# Antibody Fv design against Lachnellula cysteine dioxygenase

The target was cysteine dioxygenase from Lachnellula, possibly a single domain of it.

Target sequence (residues unprefixed): MKSYTSDPAHWSRFAHIDPSKQYTRNLVYSVPGVFNLLLLVWNPGKESPVHDHADAHCLMKIMKGSLVESRFAIPSRPGEQGPLLQTARKEFGSDQVTYMADVLGLHAISNPHPTEHAMSLHLYTPPNAALRGCNVYDMRNGEVRHVRQDMYDSVGGRVGM

Starting Fv (heavy chain H: and light chain L:, each numbered sequentially): VH: QVQLQQPGAELVKPGASVKLSCKASGYTSFLSTMNWVKQRPGQGLEWIGNIFVTFGGANYNEKFKRKATLTVDTSSSTAYMQLSSLTSDDSAVYYCVRWVYLEEFKDYWGQGTLVTVSA VL: DIVMTQAAPSVSVTPGESVSISCRSSKSVLDELGVSELYWFLQRPGQSPQLLIYRASNRASGVPDRFSGSGSGTAFTLRISRVEAEDVGVYYCLQASQFPWTFGAGTKLELK

In silico complex, binder last:
């Protein structure tokens, strides 16, 4: 537990940067059918799309820097109800943890720092997004599309997998 | 450190149902699952399914999907398996097994409940 | 379903000698990280099973170093050196790479 929760130096071998992307997704650990543990490295000023969690539970811990979580209501008629309704916005600093699941809505994560990377550790249980993907939503009109989540920028510290 | 308590035996009639309990004591992690395993007398082990102890999601072996129902009561740290429409093929020892997935893989086994289906 | 095959239903060994027990899977049991999700259990007479080896080659806590596991993908071996009377029982392999998790039929270890 300690090596997964407290020492950023233990995570550096998984922390791959790709400036062409908003962030990298690095698979650190997995128990098939039970959970996936990912390290995300966020480029300065970059963000995730607004997304759901495919009926899974997500815990996010900040490992370096700060991240902003914005939460949104799930539209009952996607694309027909206009812009998504933001329901919360909160900044999380190093070692802070947030929990998300679809019963709580949608969220997007952003690194607002203009020059510094941020890192977060994500636990997904069960690992439904890796098996069946998840939905992303256009913030401006609420339109939804389905995306795959079974591709990683690194696996066990190895790029090109 | 983790202990799992199961009743020792259940005697039931064909066609009835039985609800087997497995009470946990000691540390419980968010990531642990409770698994159920069947062993007929003198035979091997079969995995029935598992359930996440903190949020109740279950996975079933298709062979047992219409036979077994897994539930958990987090307030009492007790997992349950209900077996329905009992036949002589259901006579077996049923183990609960807690799987813990951090740093080291750990398993904790109950002593098993002997279910006997008798006319 | 992944079928786990333990070809020998029993093995006999003289106390103090070594024995190997094999297990093969019908499909690879590698997970996304390239780790073999293969487990070995011992069930002694009248007892619940206990874990000996997790993820093909790692000894569980409290398991003597005379137990070792090897193999990858589809073929696995449990080796027991310096066999003692307390090692008598049935050895099962289990795959946990995909649901349903499946056991081998078991290999009974007996002393000569």
């Amino acid at each position: 537990m300690k090596s997964y929760t407290s020492d950023p130096a233990h995570w550096s071998r998984f922390a791959h940067i790709d400036p062409s992307k908003q962030y990298t997704r690095n698979l650190v650990y997995s128990v098939p059918g039970v959970f996936n543990l990912l390290l995300l490295v966020w480029n300065p000023g970059k963000e995730s799309p607004v997304h759901d969690h495919a009926d899974a539970h997500c815990l996010m811990k900040i490992m370096k820097g700060s991240l902003v979580e914005s939460r949104f209501a799930i539209p009952s008629r996607p694309g027909e109800q206009g812009p998504l309704l933001q329901t919360a916005r909160k900044e999380f600093g190093s070692d802070q943890v947030t929990y998300m699941a679809d019963v709580l809505g949608l969220h997007a994560i952003s690194n607002p720092h203009p020059t510094e990377h941020a890192m977060s550790l994500h636990l997904y249980t069960p690992p439904n997004a890796a098996l069946r993907g998840c939905n992303v939503y256009d913030m401006r009109n609420g339109e939804v599309r389905h995306v795959r989540q079974d591709m990683y920028d690194s696996v066990g510290g190895r790029v090109g997998m | 450190q983790v202990q799992l308590q199961q009743p020792g035996a259940e005697l039931v009639k064909p066609g009835a149902s039985v609800k087997l309990s497995c009470k946990a004591s000691g540390y419980t992690s968010f990531l642990s699952t409770m698994n159920w395993v069947k062993q007929r007398p003198g035979q091997g082990l079969e995995w029935i399914g598992n359930i996440f102890v903190t949020f109740g999601g279950a996975n079933y072996n298709e062979k047992f999907k219409r036979k077994a129902t897994l539930t958990v009561d987090t307030s009492s740290s007790t997992a349950y398996m209900q077996l329905s429409s009992l036949t002589s093929d259901d006579s077996a020892v049923y183990y609960c097994v807690r799987w813990v997935y951090l740093e080291e893989f750990k398993d904790y086994w109950g002593q098993g409940t002997l279910v006997t289906v008798s006319a | 379903d992944i079928v786990m095959t333990q070809a020998a239903p029993s093995v006999s060994v003289t106390p103090g000698e070594s024995v190997s027990i094999s297990c093969r899977s019908s499909k690879s049991v590698l997970d996304e990280l390239g780790v073999s999700e293969l487990y070995w259990f011992l069930q002694r007479p009248g007892q619940s099973p206990q874990l000996l080896i997790y993820r093909a080659s790692n000894r569980a806590s409290g398991v003597p170093d005379r137990f070792s596991g090897s193999g990858s993908g589809t073929a696995f071996t449990l080796r027991i050196s310096r066999v003692e009377a307390e090692d008598v029982g049935v050895y099962y392999c289990l795959q946990a790479s995909q649901f349903p998790w499946t056991f081998g039929a078991g290999t009974k270890l007996e002393l000569k």

All structures and outcomes here are model predictions, and none has been tested experimentally.

## 1. L:A96 and L:F99

The first step made two replacements in CDR-L3: A to G at position L:96 and F to L at position L:99. The alanine grazed P32, and the phenylalanine rested against G33.

This variant was predicted to bind better and became the best design so far. L:L99 reached V34 as well as G33, while H:F52 gained F35 and L:W101 gained V31. Smaller side chains may have let the target's protruding loop settle deeper, though neither replacement was tested alone.

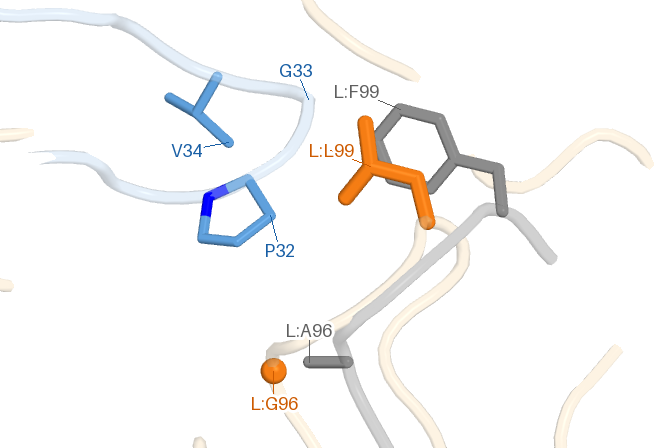
F to L at L:99 and A to G at L:96 are shown beside P32, G33 and V34, with old side chains gray, new ones orange and target residues blue. These views use one predicted model apiece and draw its polar contacts as dashes; some don't hold up in repeat predictions, and the text doesn't count them.

## 2. H:E103 and L:L33

The replacements were E to Q at position H:103 and L to P at position L:33. The glutamate touched Y4, while the CDR-L1 leucine lay along the L27–S30 strand and against V155.

The modelled interaction got much weaker, and the binder could not be placed reliably. Proline probably gave up the leucine's broad nonpolar contact and constrained the loop.

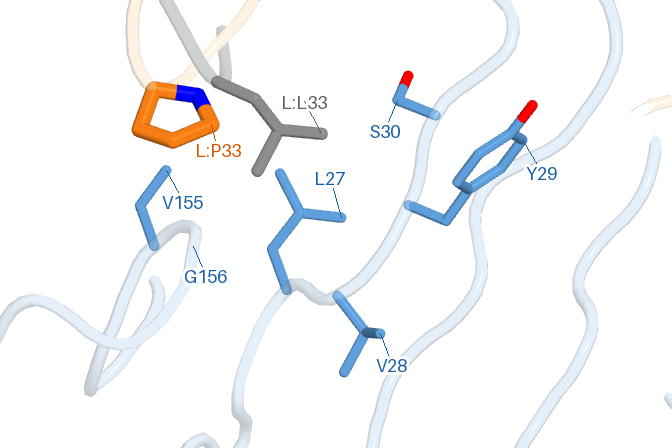
L to P at L:33 is overlaid on the earlier pose, near L27–S30 and V155.

## 3. H:F52 and L:R55

This step combined F to E at position H:52 with R to N at position L:55. The CDR-H2 phenylalanine contacted V34, F35 and T125. The CDR-L2 arginine leaned on Y29 and hydrogen-bonded to the S30 backbone.

The predicted effect was strongly negative, with no dependable pose. Charge beside a nonpolar patch could have been costly, and asparagine was probably too short to reach S30.

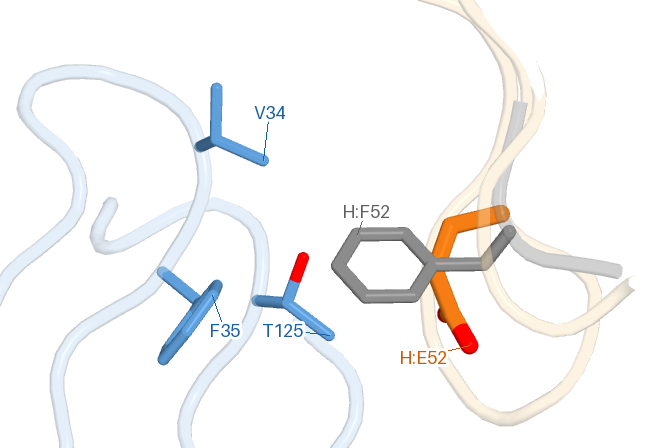
F to E at H:52 is superimposed on the earlier pose beside V34, F35 and T125.

## 4. H:L31, H:L102 and H:F105

The heavy chain received L to I at position H:31, L to N at position H:102 and F to M at position H:105. H:L31 touched F35 and L123, H:L102 met Y29, and H:F105 had no lasting target contact.

The variant was predicted to bind worse and was dropped. H:I31 added Y4 and L37, but H:N102 only brushed Y29, H:M105 stayed uninvolved, and H:E103 lost Y4. Swapping a nonpolar partner of the Y29 ring for a polar amide was a plausible cause.

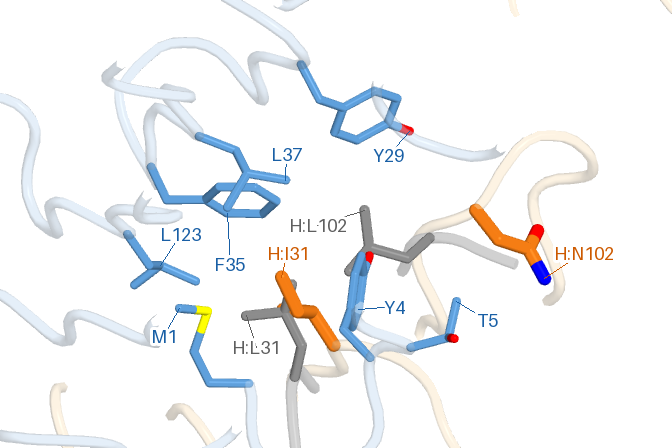
L to I at H:31 and L to N at H:102 appear with Y4, Y29, F35, L37 and L123.

## 5. H:F55, L:E32 and L:G96

Here the replacements were F to I at position H:55, E to W at position L:32 and G to Q at position L:96. The old residues contacted, respectively, H57 and T125, L27, and, faintly, P32.

Binding was predicted to be far worse, and the placement became uncertain. Added bulk at either light-chain site may have crowded the interface.

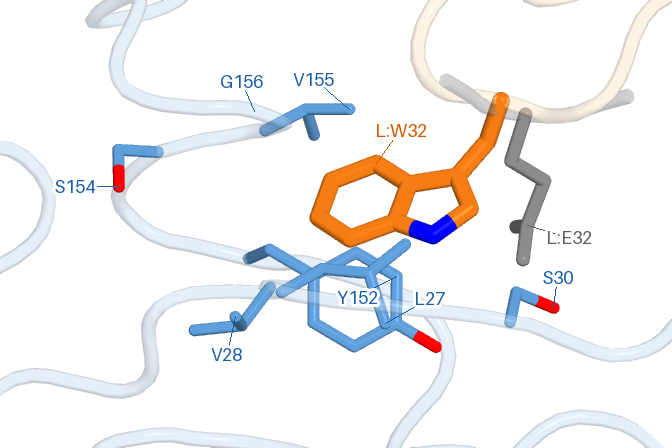
E to W at L:32 is laid onto the earlier pose near L27, S30, Y152 and V155.

## 6. H:N50 and H:F52

CDR-H2 took N to E at position H:50 and F to M at position H:52. The asparagine skimmed V34, and the phenylalanine covered V34, F35 and T125.

The modelled interaction became far weaker, leaving no trustworthy arrangement. Methionine preserved nonpolar character, so the new charge near V34 was the likelier culprit, though this was not isolated.

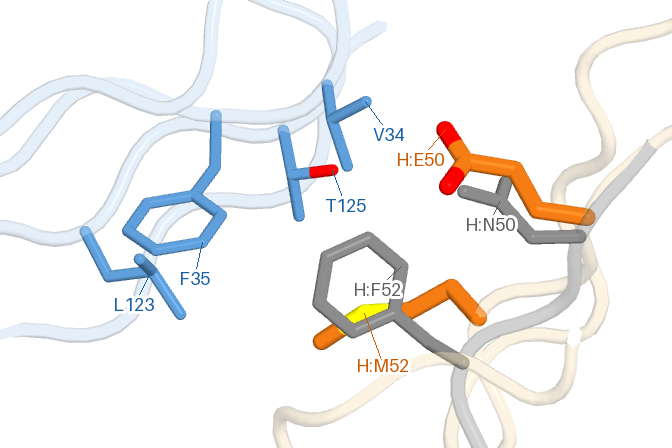
N to E at H:50 and F to M at H:52 are overlaid on the earlier pose by V34, F35 and T125.

## 7. H:F30, H:N59, H:Y101 and L:L99

This step joined F to T at position H:30, N to H at position H:59, Y to S at position H:101 and L to Y at position L:99. H:F30 touched M1, and H:N59 grazed G33, V34 and P126. H:Y101, in CDR-H3, nestled against Y29, V31 and F35, while L:L99 met G33 and V34.

The predicted effect was heavily negative, and no convincing complex emerged. Serine could hardly have filled the tyrosine's hydrophobic site, and a ring at L:99 may have crowded the target loop.

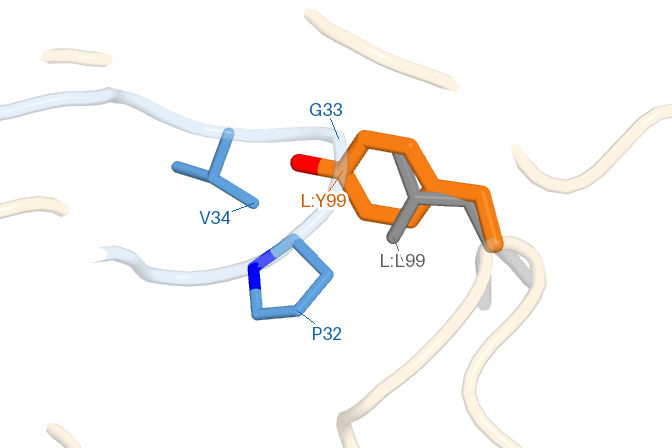
L to Y at L:99 is placed on the earlier pose beside P32, G33 and V34.

## 8. H:F52, L:R55 and L:G96

The replacements were F to W at position H:52, R to L at position L:55 and G to N at position L:96. The phenylalanine lay against V34, F35 and T125, the arginine engaged Y29 and the S30 backbone, and the glycine just reached P32.

This combination was predicted to bind much worse, with its pose unresolved. Leucine could not supply the arginine's hydrogen bond, and the two larger residues may have fitted poorly.

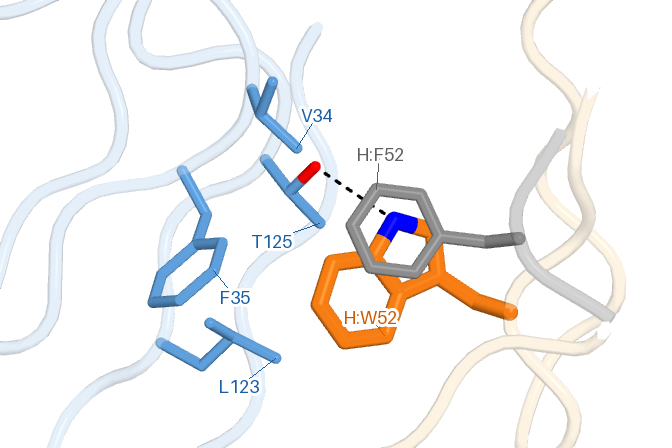
F to W at H:52 is shown with V34, F35, L123 and T125.

## 9. H:L31, H:F52, L:L33 and L:S97

This variant carried L to Y at position H:31, F to T at position H:52, L to W at position L:33 and S to F at position L:97. H:L31 contacted F35 and L123, and H:F52 contacted V34, F35 and T125. L:L33 spanned L27–S30 and V155, and L:S97 brushed P32.

The modelled interaction weakened sharply, and no reliable placement remained. Several new rings may have overfilled sites that had held smaller side chains.

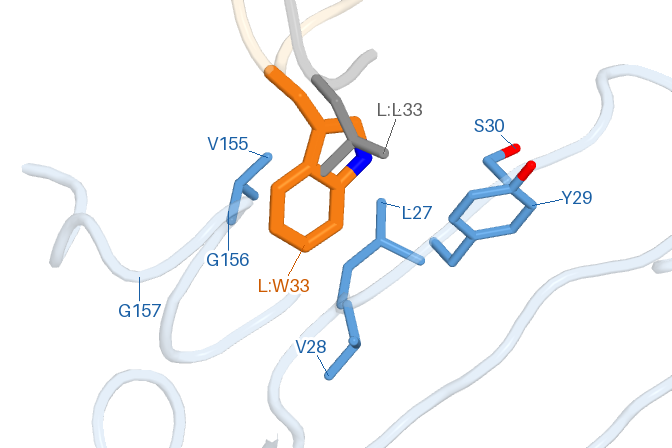
L to W at L:33 is superimposed on the earlier pose near L27–S30 and V155.

## 10. H:S29, H:L31 and L:S97

The step brought S to N at position H:29, L to I at position H:31 and S to G at position L:97. H:S29 had no consistent partner, H:L31 touched F35 and L123, and L:S97 skimmed P32.

The predicted effect was positive, and all three replacements entered the best design so far. H:I31 added L37, H:N29 remained unengaged and L:G97 still grazed P32, while L:L33 lost S30. Isoleucine may have suited the hydrophobic strands better, but it had also appeared in the unfavorable step 4, so its contribution remained uncertain.

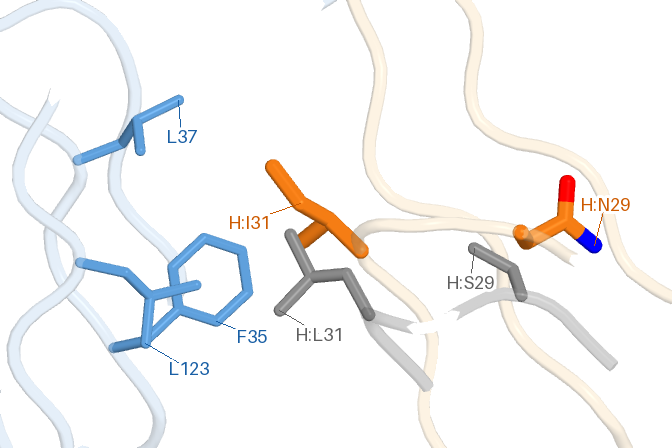
L to I at H:31 and S to N at H:29 are shown with F35, L37 and L123.

## 11. H:E103, L:L33, L:E37 and L:W101

The replacements were E to D at position H:103, L to I at position L:33, E to I at position L:37 and W to Y at position L:101. H:E103 brushed Y4, and L:L33 met L27, Y29 and V155. L:E37 rested on P32, and L:W101 on V31 and V34.

The variant was predicted to bind far worse. H:D103 grazed S3 and Y4, L:I33 added G156, and L:Y101 traded the valines for a hydrogen bond to the P32 backbone. H:N59 and L:R55 also gained hydrogen bonds, to the G33 backbone and Y29. However, L:I37 and L:D31 let go of P32, H:I31 lost L37, and H:F52 lost F35. The new bonds apparently could not offset the lost packing.

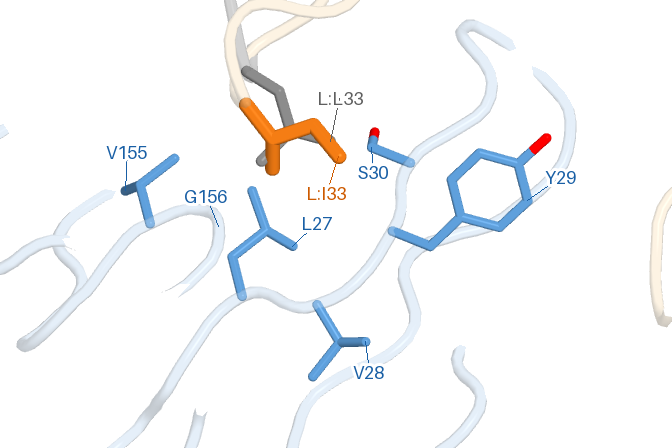
L to I at L:33 appears beside L27, Y29, V155 and G156.

## 12. H:F30, H:F55, L:L33 and L:R55

This step made F to L at position H:30, F to Y at position H:55, L to R at position L:33 and R to K at position L:55. H:F30 now touched T5, and H:F55 met H57, L59 and T125. L:L33 contacted L27, Y29 and V155, while L:R55 held Y29 and the S30 backbone.

The modelled interaction got far weaker, with no credible pose. Arginine at L:33 would have brought charge to a largely nonpolar site near R158, and lysine may have been a poor substitute for the flat guanidinium group at L:55.

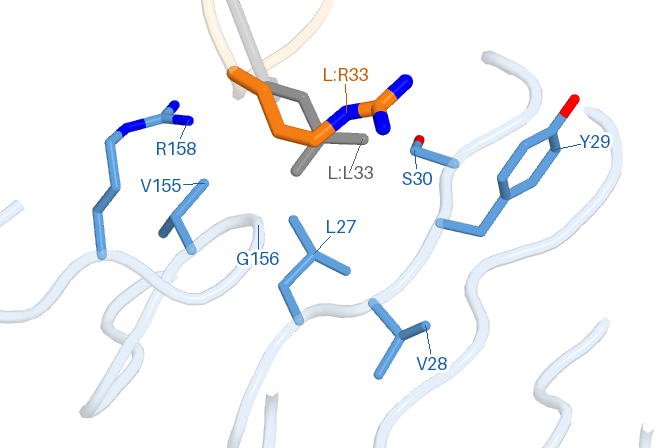
L to R at L:33 is overlaid on the earlier pose among L27, Y29, V155 and R158.

## 13. L:E32 and L:W101

The light chain received E to I at position L:32 and W to V at position L:101. The glutamate touched L27 and hydrogen-bonded to N36 and Y152, while the tryptophan covered V31 and V34.

The predicted effect was markedly negative, and the binder's position became unclear. Isoleucine could not form those bonds, and valine probably left the target's valines poorly covered.

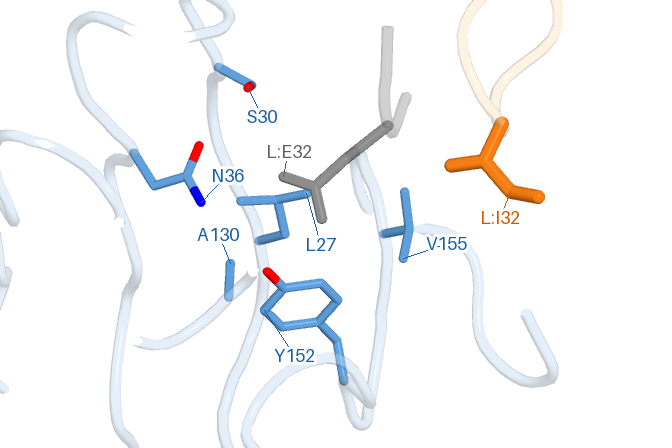
E to I at L:32 is laid onto the earlier pose near L27, N36 and Y152.

## 14. H:F30, H:E103, L:E37 and L:G96

The replacements were F to L at position H:30, E to F at position H:103, E to Q at position L:37 and G to D at position L:96. H:F30 met T5, and H:E103 grazed Y4. L:E37 pressed against P32, which L:G96 only skimmed.

This design was predicted to bind much worse and could not be positioned with confidence. The old contacts explained little, although aspartate may have been hard to accommodate near P32.

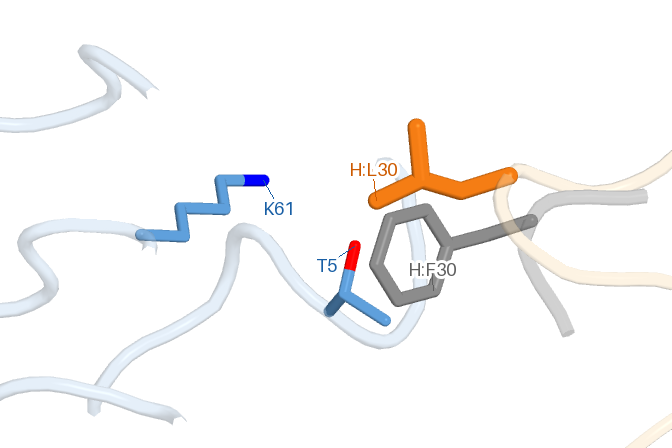
F to L at H:30 is superimposed on the earlier pose beside T5 and K61.

## 15. H:F52 and L:Q98

This step paired F to L at position H:52 with Q to V at position L:98. The phenylalanine contacted V34, F35 and T125, and the glutamine brushed P32.

The modelled interaction was essentially unchanged, so neither replacement was adopted. H:L52 kept only T125, L:V98 had no stable contact, and H:F55 picked up the target's Y99. The ring at H:52 therefore seemed dispensable.

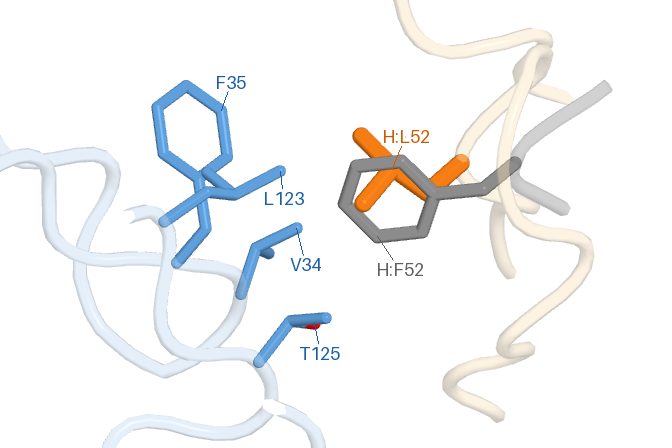
F to L at H:52 is shown beside V34, F35, L123 and T125.

## 16. H:F30, H:F52, H:F55 and L:D31

The replacements were F to R at position H:30, F to L at position H:52, F to L at position H:55 and D to S at position L:31. H:F30 touched T5, and H:F52 touched V34, F35 and T125. H:F55 met H57, L59 and T125, and L:D31 lay against P32.

The variant was predicted to bind better, and all four replacements were kept. H:R30 had no persistent partner, H:L52 retained T125, H:L55 retained L59, and L:S31 stayed on P32. L:E32 gained packing against Y152, and the L:L33 backbone hydrogen-bonded to R158, although H:I31 lost L123 and L:L33 lost V155. Less heavy-chain bulk may have let CDR-L1 seat better. Given step 15, H:L52 alone was unlikely to explain the gain.

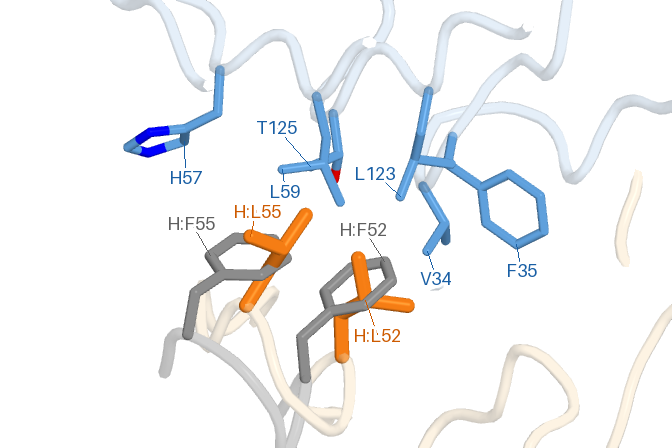
F to L at both H:52 and H:55 is shown with V34, F35, H57, L59 and T125.

## The resulting design

The best design overall combined steps 1, 10 and 16. It was predicted to bind far better than the start, with moderate confidence in its interface.

Final Fv: VH: QVQLQQPGAELVKPGASVKLSCKASGYTNRISTMNWVKQRPGQGLEWIGNILVTLGGANYNEKFKRKATLTVDTSSSTAYMQLSSLTSDDSAVYYCVRWVYLEEFKDYWGQGTLVTVSA VL: DIVMTQAAPSVSVTPGESVSISCRSSKSVLSELGVSELYWFLQRPGQSPQLLIYRASNRASGVPDRFSGSGSGTAFTLRISRVEAEDVGVYYCLQGGQLPWTFGAGTKLELK

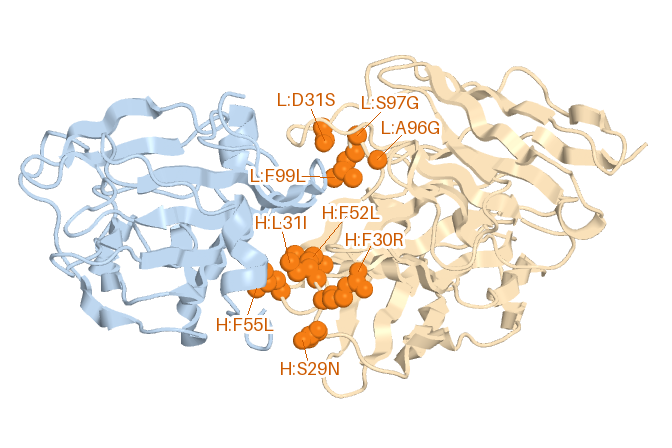
The whole final complex shows the target in pale blue, the binder in pale orange and side chains that differ from the start as orange spheres.

## What the predictions favored

The predictions favored close, mostly nonpolar coverage of the target's L27–L37 segment. Aromatic H:Y101 covered Y29, V31 and F35, and L:W101 covered V31 and V34. Aliphatic residues completed the fit: L:L33 along L27, Y29 and S30, H:L102 against Y4, Y29 and L37, H:I31 against F35 and L37, and L:L99 against G33 and V34. Leucines sufficed at H:52 and H:55, facing T125 and L59.

The favored polar anchors were L:E32, bonding to N36 and Y152, and L:R55, bonding to the S30 backbone. Around P32, the best design had glycines at L:96 and L:97, serine at L:31 and the original L:E37.

The predictions argued against acids at H:50 or H:52, bulk at L:96 or L:97, smaller residues at H:101 or L:101, and every replacement tried at L:32, L:33 and L:55. Because each step changed several positions, these preferences remained inferences from combinations.